Side-chain requirements for a minibinder against a PadR-family regulator

A binder that covers nonpolar groups lying among charged ones must exclude water from the former without leaving the latter unpaired. The site examined here, on a bacterial transcription regulator PadR N-terminal domain-containing protein, posed this problem. Its helices presented leucine, isoleucine, proline and tyrosine alongside arginine and glutamate, and its strands were rich in basic residues.

Target sequence: MIRDIFLGFIRVHLLYHASKEAIFGLDMIRELERHGYQLSPGTLYPILHKLESEGYLTSEKRVFSGKVRKYYRTSDSGNEALKMATIQVVELIREIGIN

Starting minibinder, 94 residues: MSEEERILEEAMRALYELVWAPRKGMSEEEFIEVAREFLALIAQVKNSEKFLRIMASRGMEIEDLLEMAFDEAEELGFKRAMKVVDDFIKKYRQ

Here is the predicted structure of the unmutated complex.
């Protein structure tokens, strides 16, 4: 149960950061680290893949400094999902209260 | 579990160590040892169509994993480790 809750939070973080700028593997691992998650690459990539397969992320390959990296951006439907998730997070915080 | 899946799991464990163990004091020499293990696992399967299909089903590409190992070495300032990984990447692209 608690793992599933944190996986949900990780999905929201990924959608949010990919809505702000294109993201790739290690940068996203480090961004999630700042939010308290120690994510393995083996967990990260399936999450990105599932979000893409569900239509919430899009990806493209870019060549930068001779390196090919797969970058992800939040799609229009991903932004709508992020908005809806945010509404529910605010509602949850209001119900639980933060002391 | 197929042999390709087992090798992938071992490679991902090694990559996890490269990304997280240095934050707990791993030396550059230890990093290089784990990086060589990771690269050797990739070398065993880089041309296997079955392995590549397993990778794709999990949203993974070999080049992304190699670049992540290089990027971590670079972030840590581990210049010898960067060369070890970069030499492999250049050979992989040939």

All structures were computed, and every binding outcome was predicted from a modeled interface rather than measured. Each design carried one edit to the binder and was compared with the working design, the best variant up to that point.

The W20E edit replaced Trp20 in the binder's first helix, which lay against target Ile29, Glu33 and Gln38 and hydrogen-bonded to the backbone of Leu39. Predicted affinity decreased sharply, and the edit was dropped. The variant could not be placed on the target with confidence. Glutamate lacks both the broad surface and the hydrogen-bond donor of the indole ring, and its charge may also have been repelled by target Glu33.

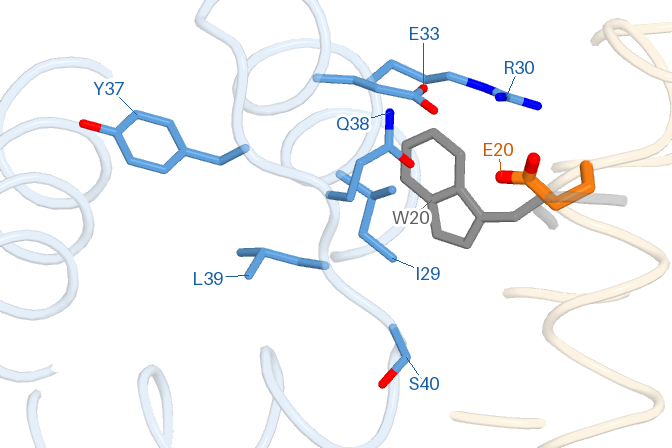
W20E is shown with the old side chain in gray, the new one in orange and target residues, including Ile29, Glu33, Gln38 and Leu39, in blue. Dashes in these pictures mark polar contacts in a single prediction; the description keeps to bonds found in a majority of the models.

In a binder loop, G59E added a side chain at Gly59, which only grazed target Tyr45 and His49. The design was predicted to bind far more weakly, so glycine stayed. No reliable binding geometry emerged. The loop may have needed a backbone conformation accessible mainly to glycine, or there may have been no room for a larger residue.

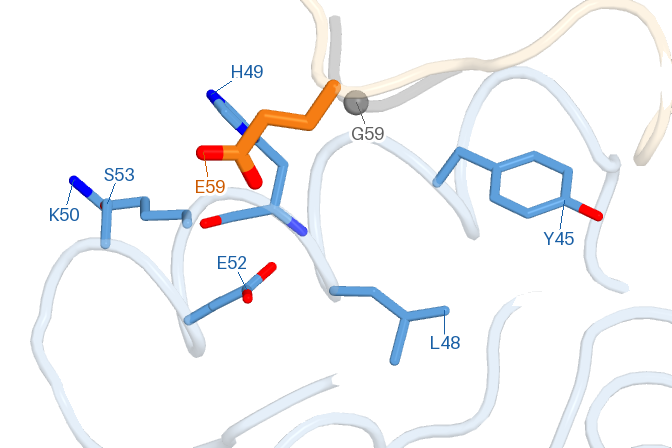
G59E is shown with the variant laid onto the earlier design's pose, near target Tyr45, His49 and Glu52.

W20I put a branched hydrocarbon in place of the binder tryptophan that contacted target Ile29, Glu33, Gln38 and the Leu39 backbone. This edit was predicted to destabilize the complex severely and was not kept. The pose was again uncertain. Since neither a charged nor a nonpolar replacement served, the position probably depended on the size, flat shape or ring NH of tryptophan, beyond simple hydrophobicity.

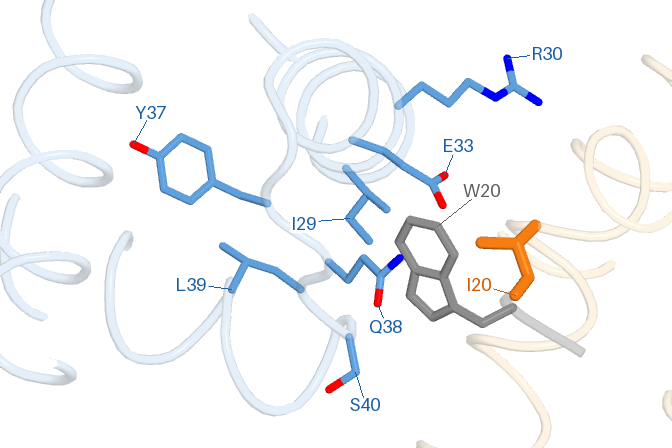
W20I is shown with target Ile29, Glu33, Gln38 and Leu39.

In the binder's fourth helix, D64F replaced Asp64, which rested on target Tyr45. Predicted affinity was about the same, and aspartate was retained. The phenylalanine lay against target Lys61, Val68, Arg69 and Lys70 instead. Elsewhere, binder Glu74 gained a salt bridge to target Lys67, while binder Met12 and Tyr16 shifted from target Pro41 to nearby residues. These gains and losses may have canceled.

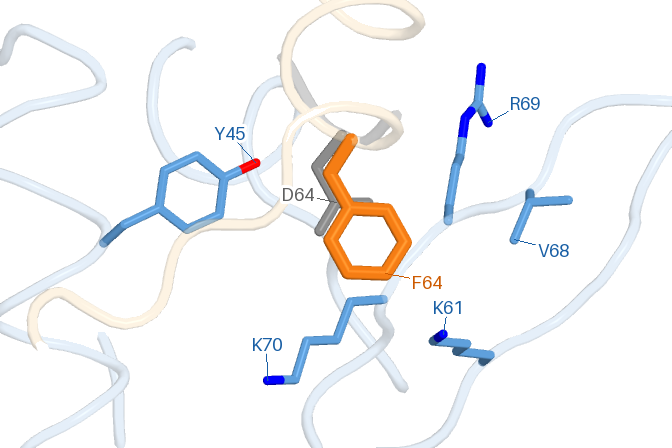
D64F is shown among target Tyr45, Lys61, Val68, Arg69 and Lys70.

Y16N shortened Tyr16 in the binder's first helix, which hydrogen-bonded to target Gln38 and covered Ser40 and Pro41. The variant was predicted to bind more tightly and became the working design. Asparagine still met Ser40 and Pro41 but lacked the hydrogen bond, and binder Arg23 no longer packed against target Glu33. The contacts did not explain the gain, although a compact residue may have fitted more easily beside the proline.

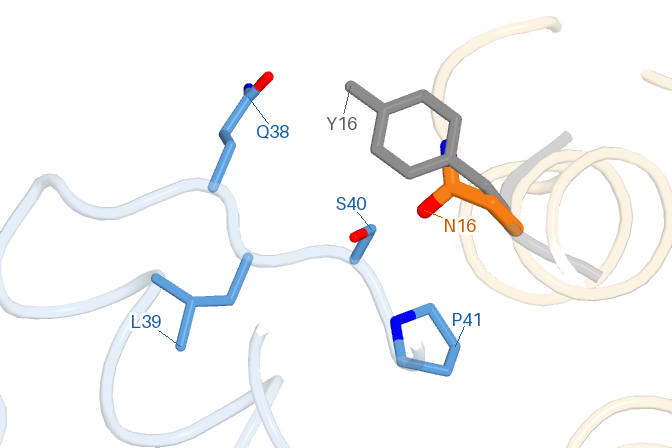
Y16N is shown beside target Gln38, Leu39, Ser40 and Pro41.

E67N changed Glu67 in the binder's fourth helix. It had formed a salt bridge with target Lys67 in the starting model, but in the working design it only brushed Lys67 and Val68. Predicted affinity increased, and the edit was carried forward with Y16N. The asparagine packed against target Lys67 and hydrogen-bonded to the backbone of Val68. An amide can both donate and accept hydrogen bonds, which probably suited the exposed backbone of this strand.

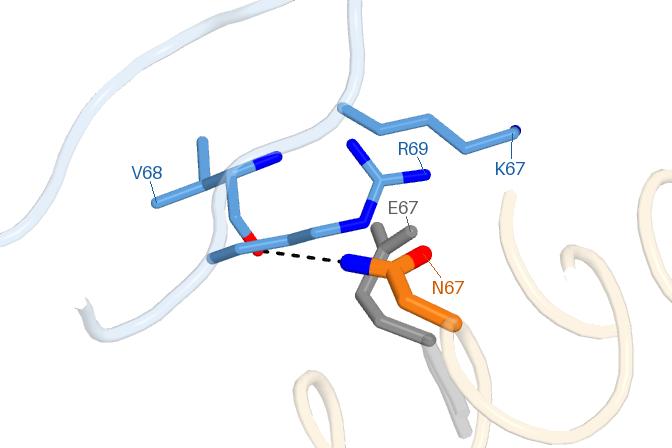
E67N is shown with target Lys67, Val68 and Arg69.

Farther along the same helix, E72A removed the salt bridge between binder Glu72 and target Arg30. The edit was predicted to stabilize the complex, and the working design became Y16N+E67N+E72A. Alanine made only marginal contact with target Leu26, but binder Glu75, already an ionic partner of Arg30, now packed against it as well. Glu72 may therefore have been redundant, and a small, helix-favoring residue may have relieved crowding among neighboring acids.

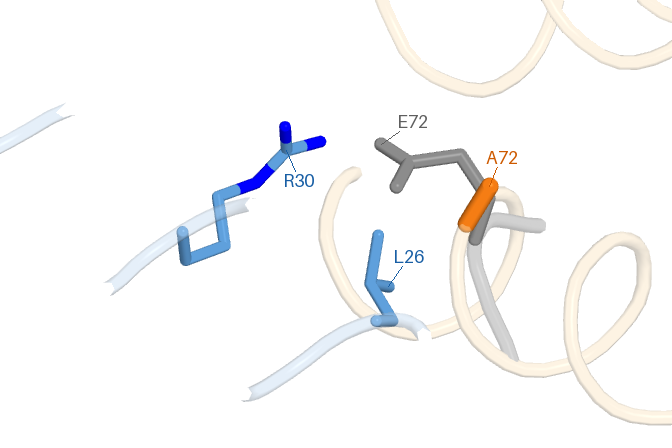
E72A is shown with target Leu26 and Arg30.

V19W enlarged Val19 in the binder's first helix, which sat against target Leu26 and Ile29 and hydrogen-bonded through its backbone to Arg30. A large decrease in predicted affinity followed, and valine was kept. Tryptophan preserved those contacts and also reached target Pro41. However, binder Met60, Glu61 and Leu65 lost their respective interactions with target Gly42, Lys70 and Tyr45. The bulky ring probably wedged apart another region of the interface.

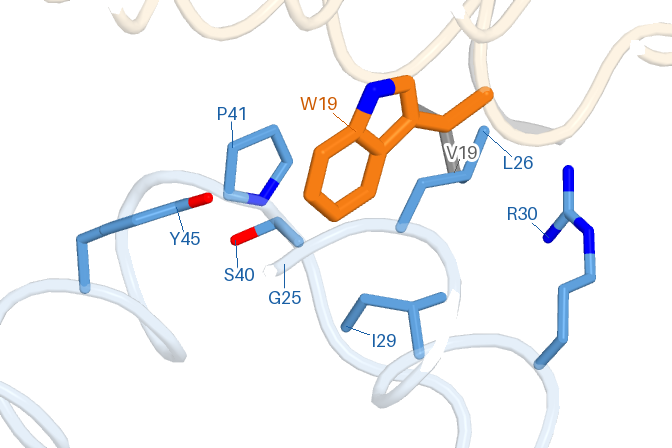
V19W is shown among target Leu26, Ile29, Arg30, Pro41 and Tyr45.

In the binder's fifth helix, R93K replaced Arg93, a hydrogen-bond donor to the backbone of target Gly66. Predicted binding was essentially unchanged, and the working design stood. Lysine lost that bond and only skimmed target Val68, suggesting that this interaction near the binder's terminus contributed little.

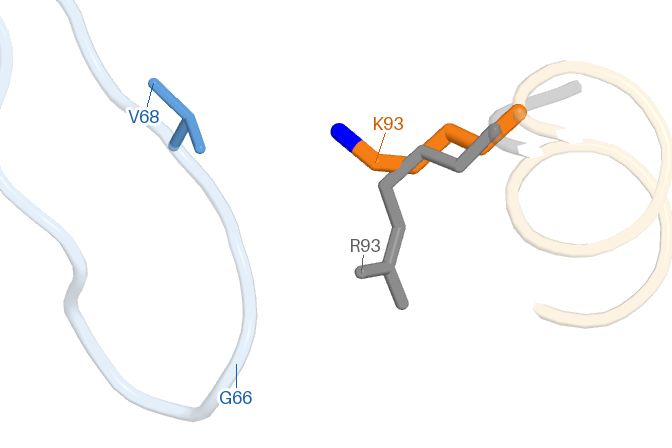
R93K is shown near target Gly66 and Val68.

R58N altered Arg58 in the binder's third helix, which had glancing contact with target Tyr45, Pro46 and His49. The design was predicted to bind about as tightly and was not adopted. Asparagine remained at the fringe of the same residues, while binder Met60 lost contact with target Gly42. Neither the length nor the charge of this arginine appeared important.

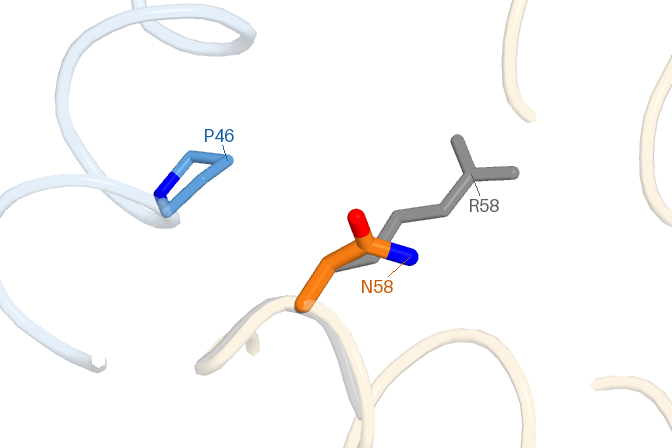
R58N is shown with target Pro46.

I89R introduced a positive charge at Ile89 in the binder's fifth helix, which leaned on target Lys67. Predicted affinity held steady, and isoleucine remained. Arginine still packed against the lysine despite their like charges. Binder Asn67 lost its packing on that lysine and binder Met60 left target Gly42, whereas binder Asp64 gained contact with target Tyr45. Water and nearby binder Asp86 may have softened the repulsion.

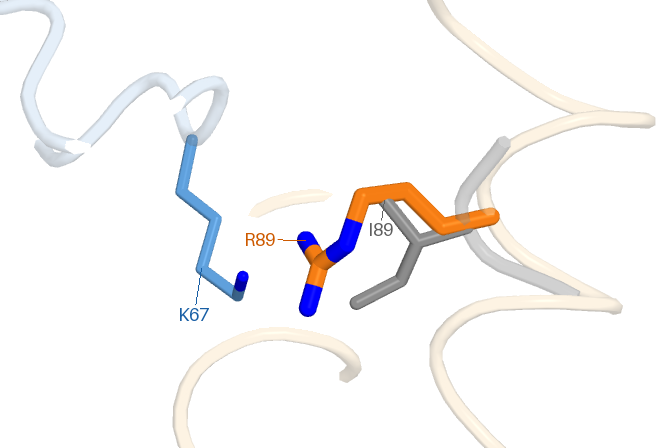
I89R is shown beside target Lys67.

M60N placed a short polar residue at Met60, which extended from a binder loop onto target Gly42 and Tyr45. The variant was predicted to bind much more weakly and was set aside. The binder adopted a different pose, in which Asn60 lay against target Arg30 and hydrogen-bonded to it through the binder backbone. Methionine's long nonpolar side chain had probably helped to anchor the original orientation at Tyr45.

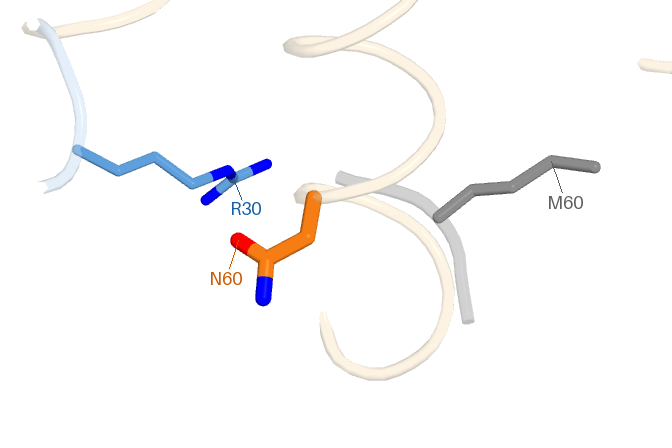
M60N is shown with target Arg30, the old binder being laid onto the new pose.

R23Q neutralized Arg23 in the binder's first helix, which formed a salt bridge with target Glu33 but also lay close to the positive charge of target Arg30. No appreciable change in affinity was predicted, and the edit was not taken up. Glutamine hydrogen-bonded to Glu33. Relief of the repulsion may have offset the loss of the ion pair.

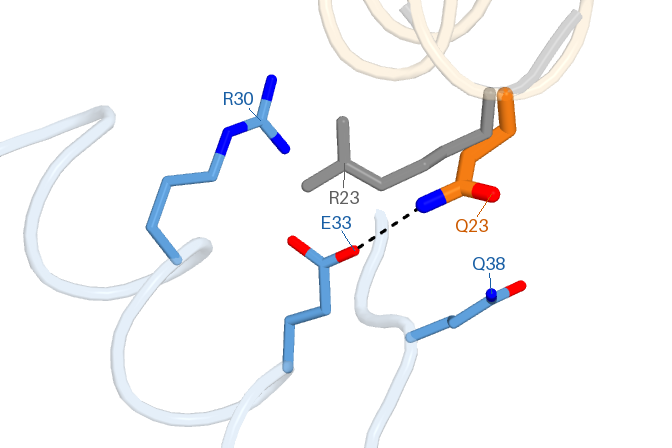
R23Q is shown with target Arg30, Glu33 and Gln38.

In the binder's third helix, S57L replaced Ser57, which scarcely reached target His49. The predicted stability of the complex stayed about level, so serine was retained. Leucine engaged His49 no more closely, and its added nonpolar surface was probably too peripheral to be buried.

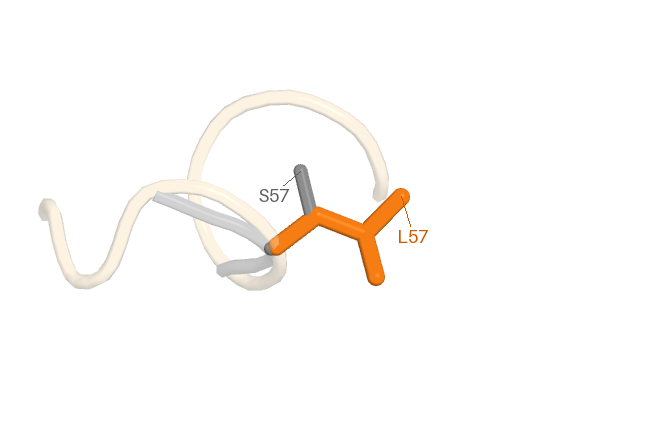
S57L is shown with no target residue close enough to be drawn.

R23S cut back binder Arg23, the residue paired with target Glu33 and adjacent to target Arg30. Predicted affinity was again similar, leaving the working design in place. Serine made no persistent target contact, and binder Arg93 lost its hydrogen bond to target Gly66. Together with R23Q, this suggested that position 23 made little net contribution, with or without a bond to Glu33.

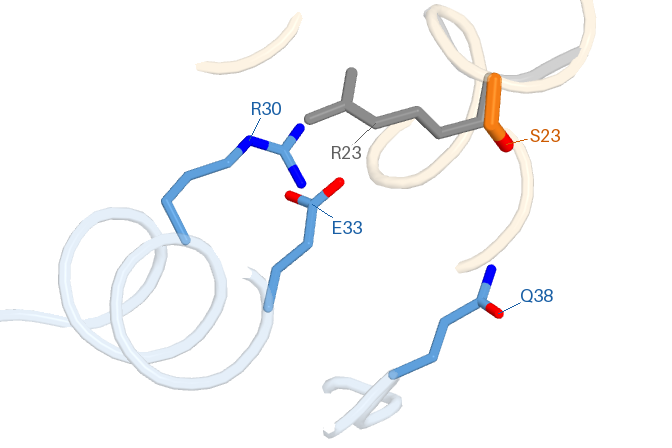
R23S is shown near target Arg30, Glu33 and Gln38.

M68F introduced a ring at Met68 in the binder's fourth helix, which nestled among target Gly25, Leu26, Ile29, Pro41 and Tyr45. Predicted affinity decreased, and methionine was kept. Phenylalanine touched the same residues, but its surroundings shifted. Binder Val19 moved from target Leu26 to Pro41, and binder Asp64 gained packing on target Tyr45 and a salt bridge to Lys70. Binder Met60 and Leu65 lost contact with target Gly42 and Tyr45, respectively. The rigid ring probably conformed to this hollow less well than flexible methionine.

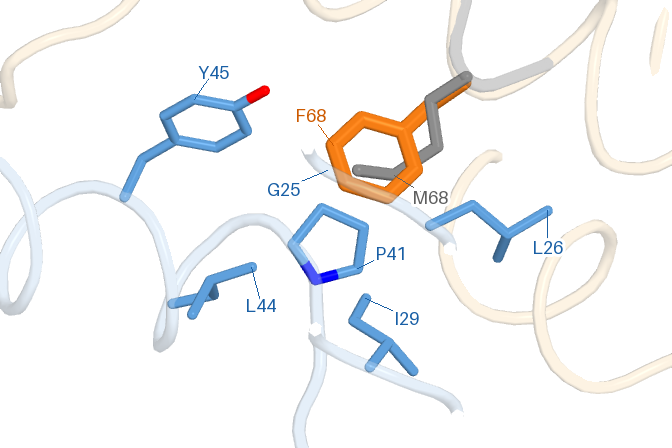
M68F is shown among target Gly25, Leu26, Ile29, Pro41 and Tyr45.

The best design of the series was Y16N+E67N+E72A. It was predicted to bind far more tightly than the starting minibinder, and its interface was modeled with confidence.

Final sequence: MSEEERILEEAMRALNELVWAPRKGMSEEEFIEVAREFLALIAQVKNSEKFLRIMASRGMEIEDLLNMAFDAAEELGFKRAMKVVDDFIKKYRQ

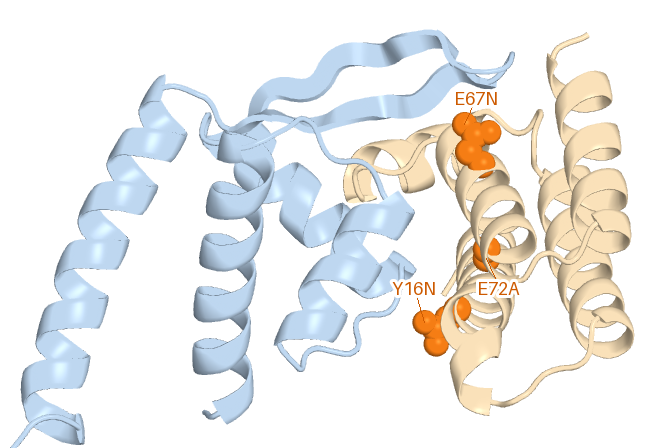
The final complex is shown with the target in pale blue, the binder in pale orange and the side chains of Y16N+E67N+E72A as orange spheres.

Overall, the predictions favored a closely fitted nonpolar center over target Leu26, Ile29, Pro41 and Tyr45. On the binder, this meant tryptophan at position 20 for broad packing and a bond to the target backbone, a compact valine at 19, and flexible methionines at 60 and 68, with glycine preserved at loop position 59. Binder Met12, Leu15 and Leu65 also lined this surface but were not varied.

Around that center, the predictions favored short side chains on the binder: asparagine at 16 beside target Ser40 and Pro41, asparagine at 67 against the backbone of target Val68, and alanine at 72. Binder Glu61, Asp71, Glu75 and Asp86 paired with the target's basic residues, although their individual value was untested. Binder positions 23, 57, 58, 64, 89 and 93 tolerated the replacements tried without predicted benefit. The changes to avoid, according to the models, were replacing Trp20, putting glutamate at 59 or a short polar residue at 60, and forcing aromatic rings into positions 19 and 68, where local contacts survived but packing elsewhere was lost.